# Nanobody mutations against a Clostridioides helix-turn-helix protein

The target was a helix-turn-helix domain-containing protein from Clostridioides, and the sequence used may represent a single domain of it.

Target sequence: MDEKEKIKRLIELRKTLGHTQEEVAKSIKISRSNYGNIETGKVNPTERVISDICDIYNVNKEWLETGKGEMFIEFSENEKVLKIATDIINEDDKFMKNILFTFSNLNDEQKEFLTNLMKNMTQ

Starting nanobody (VHH): EVQLVESGGGLVQAGGSLGLSCSASGLSFSRNIMGWYRQAPGKQREFVARIKGDGSTAYADTVKGRFTISRDNAKNTVYLQMNSLKPEDTAVYYCSSLNHIYKLYWGQGTLVTVSS

Numbering runs sequentially along each chain and does not follow an antibody scheme. The site took in the target's helical stretch from K8 to L17, neighboring G18, Y57 and N58, a mostly loop segment from T66 to F75, and helical residues from K80 to E91.

Structures and outcomes alike were computed rather than measured, with each effect on binding judged from how a structure prediction model rated the interface. The starting nanobody, initially the best design so far, could not be placed reliably on the target, so its contacts were unknown.

## I101V

This mutation shortened the binder's I101, in CDR3, by one methyl group. Predicted affinity was essentially unchanged, and the starting design was kept. The binding position stayed uncertain, leaving no contacts to compare.

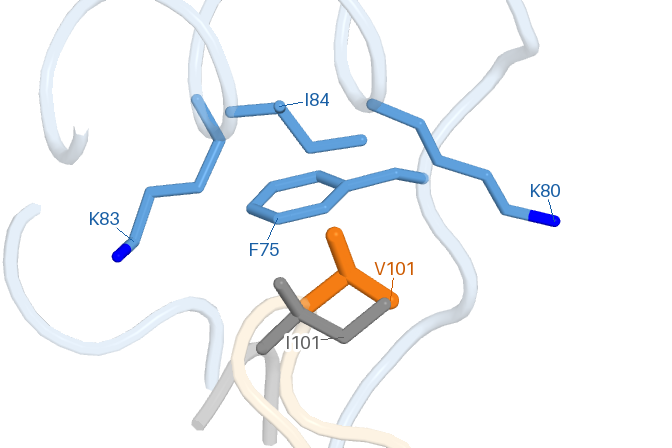
Binder mutation I101V is shown with the old side chain in gray, the new one in orange and target residues F75, K80, K83 and I84 in blue. Dashes in these pictures mark polar contacts in a single prediction; the text counts only contacts that most of the models share.

## R50K/K52Y/L98I

In the binder's CDR2, R50 became another basic residue and K52 an aromatic one, while L98 in CDR3 became its beta-branched isomer. The mutant was inferior to the starting design by the score. It had no dependable placement, and the loss could not be assigned to any one mutation.

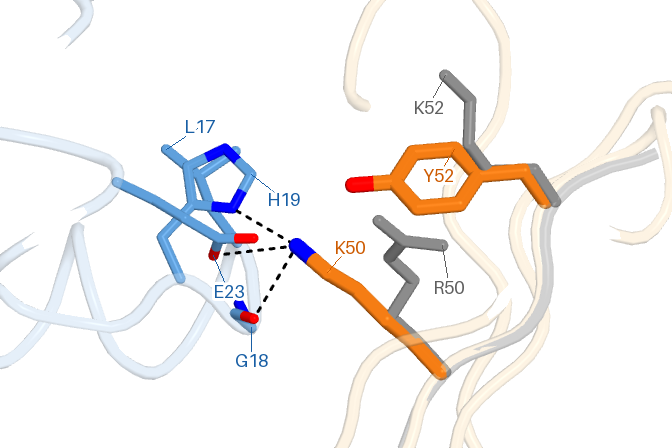
R50K and K52Y are shown with target L17, G18, H19 and E23, with the old binder laid onto the new pose.

## L98F/I101L/Y102F

These CDR3 mutations put a ring at binder position 98, moved the side-chain branch at 101 and removed the hydroxyl at 102. Together they were predicted to diminish binding. The complex remained ill defined, so no contact explained why this hydrophobic combination fell short.

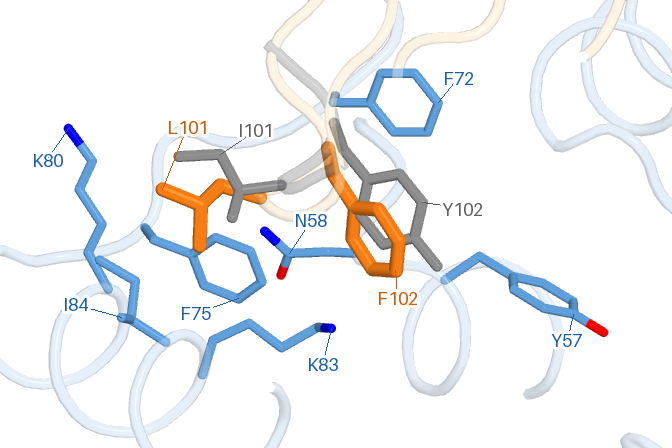
Y102F and I101L are shown with target Y57, N58, F72, F75, K80, K83 and I84.

## R50Y/A58P/Y102F

The binder's CDR2 traded a positive charge for a ring at 50 and took a proline at 58, while Y102 in CDR3 lost its hydroxyl. Predicted affinity decreased. Proline restricts the backbone and may have been poorly tolerated, but with no trustworthy pose, any of these mutations could have been responsible.

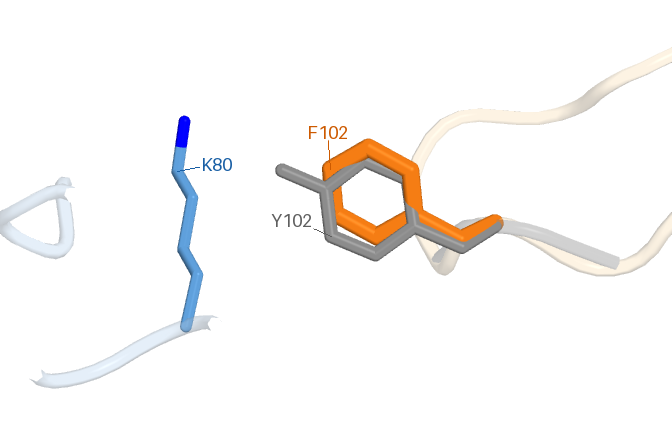
Y102F is shown with target K80, with the old binder superimposed on the new pose.

## Y102S

Serine kept a hydroxyl at binder position 102 while removing the aromatic ring. This was expected to hurt binding relative to the starting design. The ring or its reach may have mattered, though the model gave no reliable contacts to support that inference.

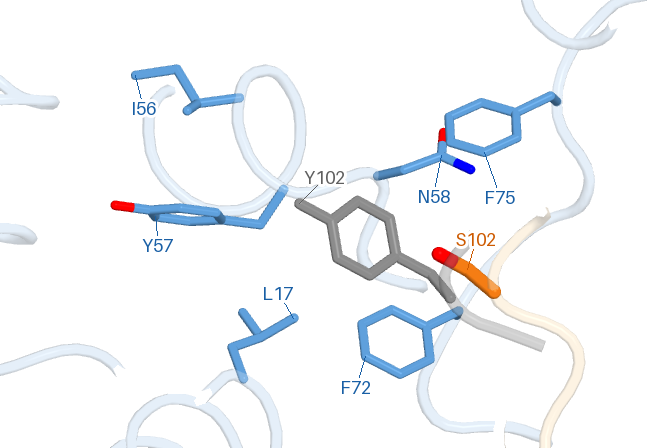
Y102S is shown with target L17, I56, Y57, N58, F72 and F75.

## Y102T

The same CDR3 tyrosine became threonine, which carries a hydroxyl and a methyl on a short branched side chain. By the score, the mutant was inferior to the starting design. Its placement was unresolved, but a little more bulk than serine apparently did not make up for tyrosine.

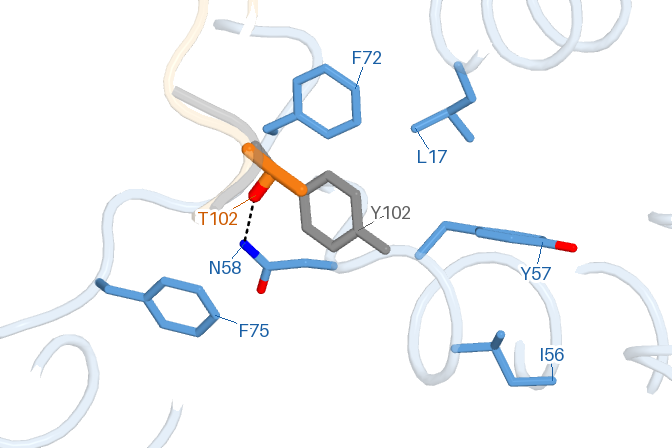
Y102T is shown with target L17, I56, Y57, N58, F72 and F75.

## A58T

The binder's small A58, in CDR2, was replaced with a larger, polar residue. The mutation was predicted to diminish binding. A preference for a small side chain would fit both this mutant and the one containing A58P, although neither gave a pose firm enough to show crowding.

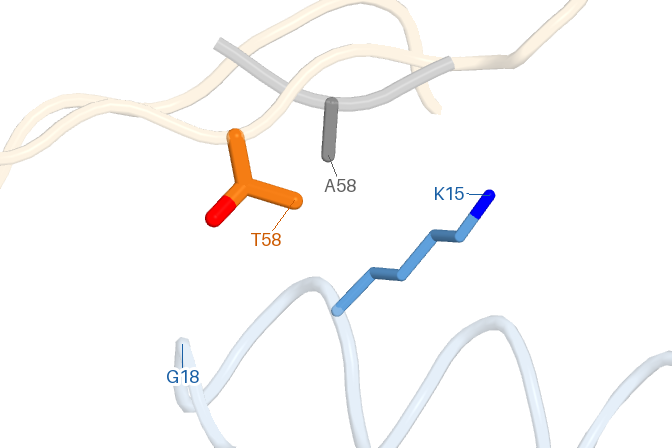
A58T is shown with target K15 and G18.

## Y102V

Valine gave binder position 102 roughly the shape of threonine without its polarity. Predicted affinity fell below that of the starting design, and the binding position was again unclear. Small polar and nonpolar replacements had both lost ground, suggesting that tyrosine's size or shape was useful.

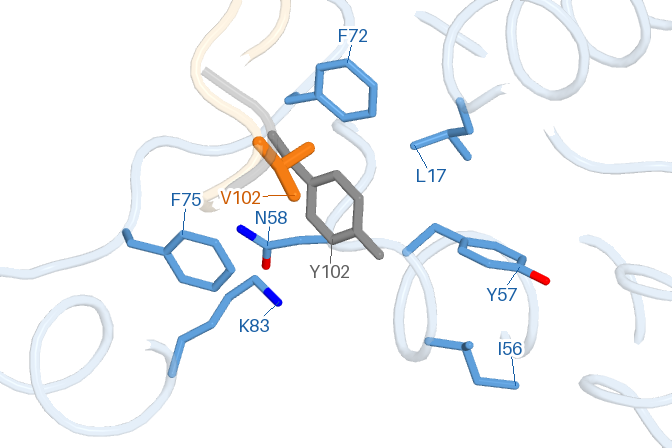
Y102V is shown with target L17, I56, Y57, N58, F72, F75 and K83.

## L98S

The binder's hydrophobic L98, in CDR3, became a small polar serine. The change was expected to hurt binding. Loss of nonpolar surface was a plausible cause, but there was no well-defined interface against which to check it.

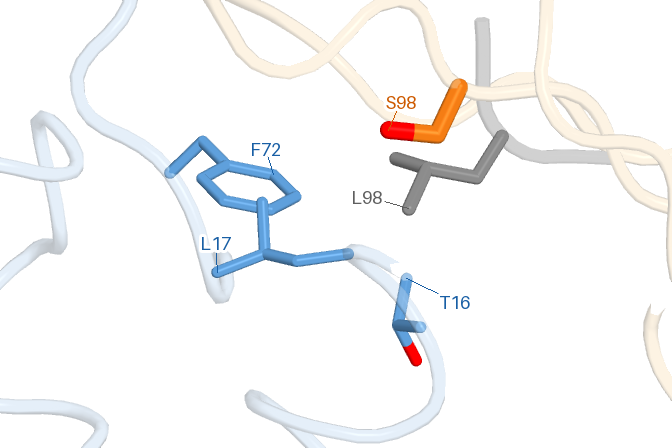
L98S is shown with target T16, L17 and F72.

## R50D

This mutation reversed the charge of the binder's R50 and shortened the CDR2 side chain. Predicted affinity decreased, and the starting sequence remained the best design so far. With the pose still in doubt, the effects of charge and length could not be separated.

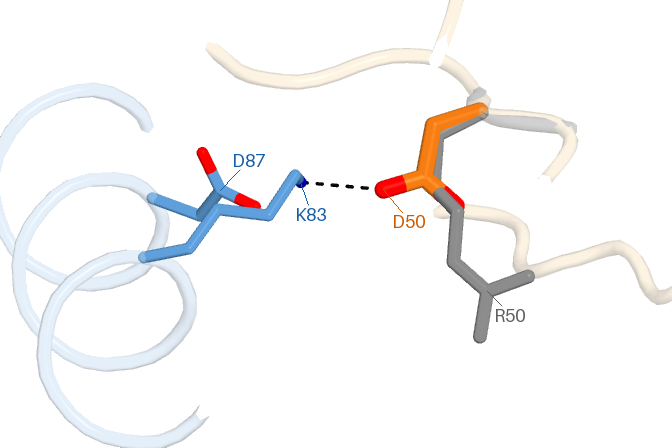
R50D is shown with target K83 and D87, with the old binder laid onto the new pose.

## L98Y

Tyrosine replaced the binder's L98, introducing a hydroxyl-bearing ring into CDR3. Predicted affinity increased greatly, and the mutant became the best design so far.

The nanobody now adopted a defined pose, with Y98 resting against target T16, L17 and F72. The broad ring probably bridged the early helix and the later loop better than leucine or serine could. Phenylalanine had been tried only alongside other mutations, so the importance of the hydroxyl remained open.

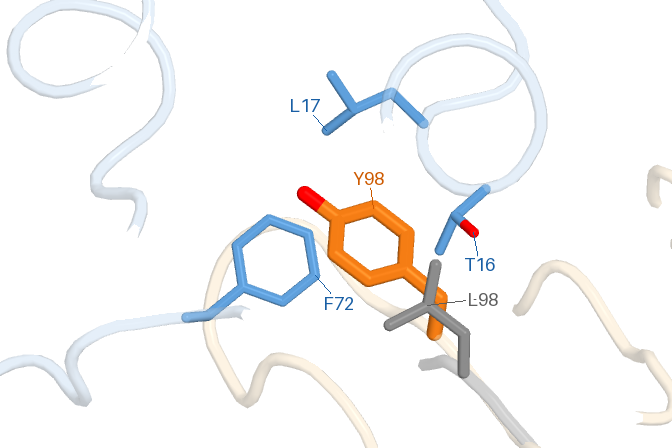
L98Y is shown with target T16, L17 and F72.

## L104I

With L98Y carried forward, the binder's L104 in CDR3, which lay against target T16, M71 and F72, was changed to isoleucine. The mutant was far inferior by the score and was dropped. The defined pose disappeared. Since the two residues are alike in size and hydrophobicity, branching next to the backbone probably disturbed either the fit or the loop's shape.

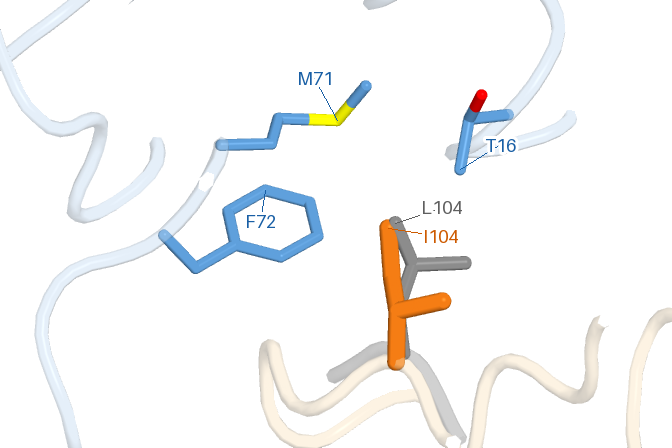
L104I is shown with target T16, M71 and F72.

## Y98Q/I101V/L104N

Polar amides replaced the binder's Y98, which touched target T16, L17 and F72, and its L104, which touched T16, M71 and F72. Binder I101, lying against target K80, K83 and I84, became valine. The combination was predicted to diminish binding sharply relative to L98Y alone.

The nanobody could no longer be placed with confidence. Amides are costly to bury against nonpolar side chains, making positions 98 and 104 the likelier causes, though this mutant isolated neither.

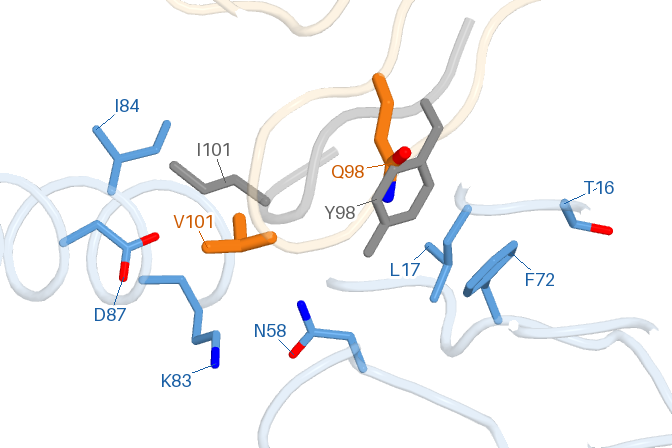
I101V and Y98Q are shown with target T16, L17, N58, F72, K83, I84 and D87.

## I101V/K103Q/Y105Q

Valine replaced the binder's I101, which contacted target K80, K83 and I84. Further along CDR3, glutamine replaced both K103, which leaned on target F72 and F75, and Y105, which had no persistent partner on the target. The mutant was superior by the score and became the best design so far, carrying all three mutations forward with L98Y.

V101 kept the same partners, and Q105 still made no lasting contact. Q103 retained the packing against both phenylalanines and added a hydrogen bond to the backbone of target I73. That bond, together with the removal of a charge beside a nonpolar patch, offered a plausible explanation. However, K103Q was never tested alone, and I101V had been neutral only in the starting background, so the credit belonged to the set.

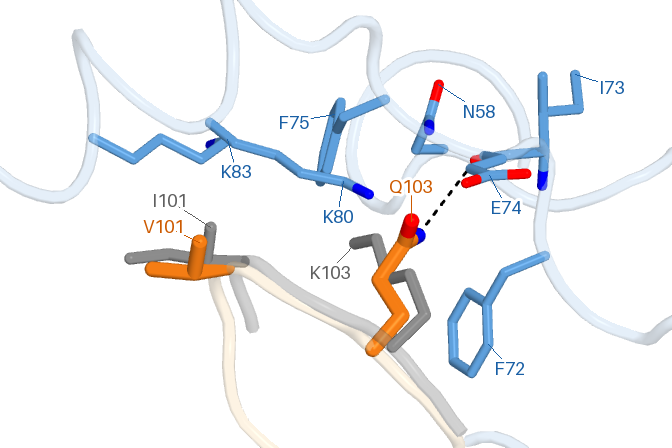
K103Q and I101V are shown with target N58, F72, I73, E74, F75, K80 and K83.

## I33V/R50G/V101P

The binder's I33 in CDR1, which only grazed target T16, L17 and G18, became valine. Its R50, which lay along target K15 and hydrogen-bonded to that residue's backbone, became glycine. Proline replaced binder V101, which met target K80, K83 and I84. Predicted affinity decreased steeply, and none of the mutations was kept.

V33 settled against target L17 and G18, but G50 made no stable contact and P101 no longer reached K83. The binder's framework also lost the packing of Y37 on target M71 and of Q44 on target G67, as well as the salt bridge from E46 to target K8. Such scattered losses suggested that the whole nanobody had shifted, perhaps through removal of the arginine or proline's constraint on CDR3.

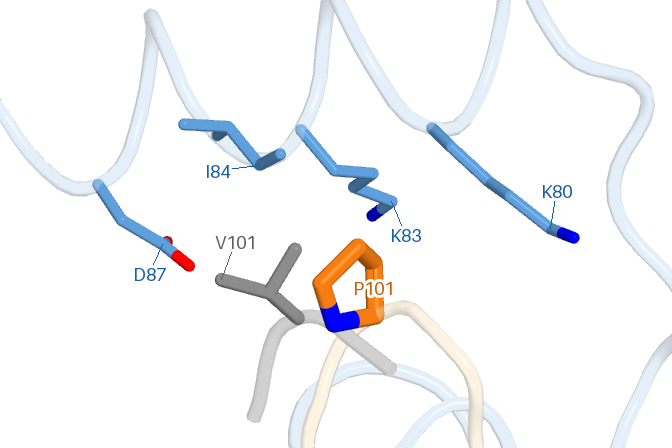
V101P is shown with target K80, K83, I84 and D87.

## H100N/V101I/Q103S

In CDR3, asparagine replaced H100, which contacted target K83 and hydrogen-bonded to D87. Binder V101, against target K80, K83 and I84, reverted to isoleucine. Serine replaced binder Q103, which touched target F72 and F75 and bonded to the I73 backbone. These changes were expected to hurt binding badly and were not carried forward.

N100 only brushed target F75, K83 and D87, while I101 kept K80 and I84, and S103 kept just F72. The smaller residues at 100 and 103 probably lacked the reach to preserve the hydrogen bonds, although their separate costs were unknown.

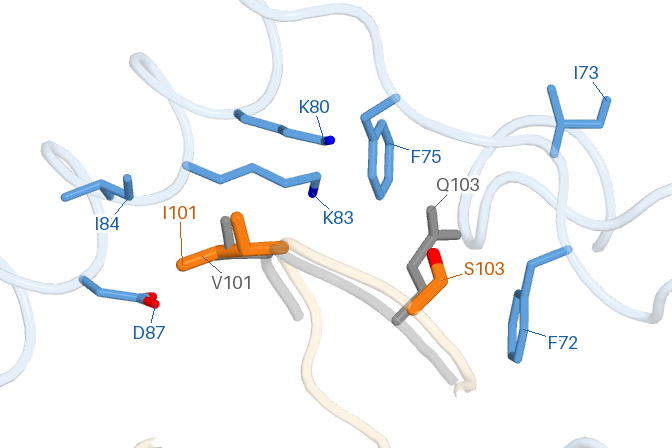
V101I and Q103S are shown with target F72, I73, F75, K80, K83, I84 and D87.

## Y98L

The binder's Y98, which contacted target L17 and F72 in the best design so far, was returned to the original leucine. The reversion was predicted to diminish binding greatly, so tyrosine stayed.

L98 still touched target T16, L17 and F72. Binder I33 gained packing against target L17, as did binder Y102 against L17 and Y57. Meanwhile, the binder lost its R31 salt bridge to target E91, its Y37 contact with M71 and its Q44 hydrogen bond to the G67 backbone. Local contacts alone did not explain the loss, and tyrosine may have held the nanobody at an angle that let these distant interactions form.

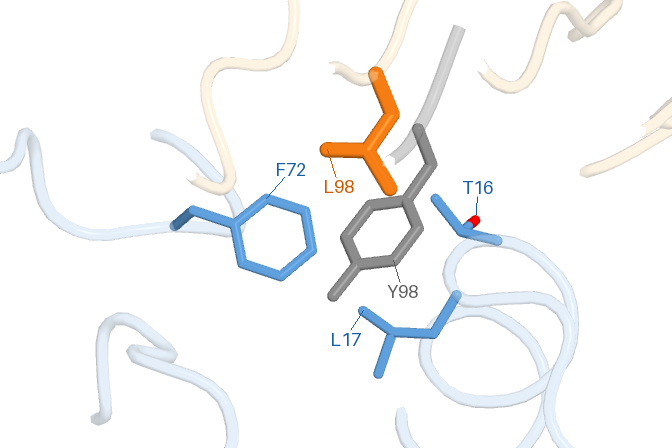
Y98L is shown with target T16, L17 and F72.

## Y59L

Leucine replaced the binder's Y59, a CDR2 residue whose backbone hydrogen-bonded to target K15. Predicted affinity stayed about the same, and the mutation was not adopted. L59 made the same bond, which probably explained the tolerance, since a main-chain interaction need not depend on the side chain.

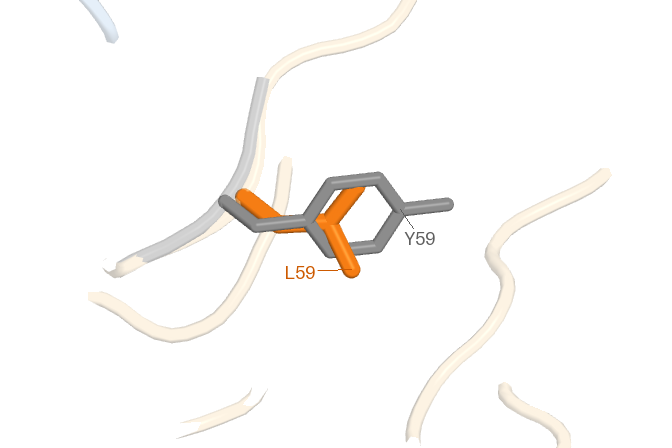
Y59L is shown with no target residue close enough to be drawn.

## L98Y/I101V/K103Q/Y105Q

The best design overall carried these four CDR3 mutations. It was far superior to the starting nanobody by the score, although its interface was predicted with only moderate confidence.

Final sequence: EVQLVESGGGLVQAGGSLGLSCSASGLSFSRNIMGWYRQAPGKQREFVARIKGDGSTAYADTVKGRFTISRDNAKNTVYLQMNSLKPEDTAVYYCSSYNHVYQLQWGQGTLVTVSS

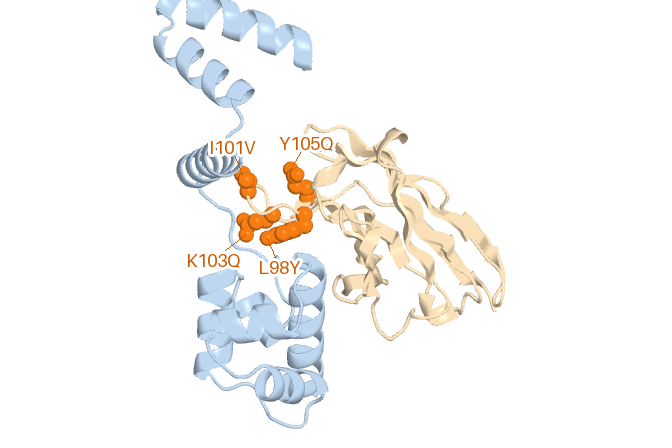
The whole final complex is shown with the target in pale blue, the binder in pale orange and the side chains that differ from the start as orange spheres.

## What the predictions favored for this target

Above all, the predictions favored well-shaped hydrophobic packing on the patch formed by target T16, L17, M71 and F72. Binder Y98 and L104 had the clearest support, because single mutations at either position had large computed effects.

The rest of CDR3 extended the interface. A neutral, long polar side chain, Q103, covered target F72 and F75 while bonding to the I73 backbone. Compact, nonpolar V101 met target K80, K83 and I84, H100 supplied a hydrogen bond to target D87, and aromatic Y102 lay against target K80. The preferences at 100, 101 and 103 rested on combined mutations, and that at 102 on mutants with uncertain poses.

Outside CDR3, the favored design kept long basic residues at 50 and 52, bonded to the backbones of target K15 and G18, and a small A58 beside K15. Binder R31 and E46 formed salt bridges with target E91 and K8, respectively, while framework residues Y37, Q44 and F47 added further contact. Like charges remained close between binder E46 and target E12, and between binder K64 and target K15, but relieving them was not tested.

The predictions argued against aliphatic or small polar residues at 98, isoleucine at 104, small replacements for Y102, threonine at 58 and an acid at 50. Combinations that introduced proline or shortened the hydrogen-bonding side chains at 100 and 103 were also disfavored. Position 59, which engaged the target through its backbone, tolerated leucine and appeared to leave more room for variation.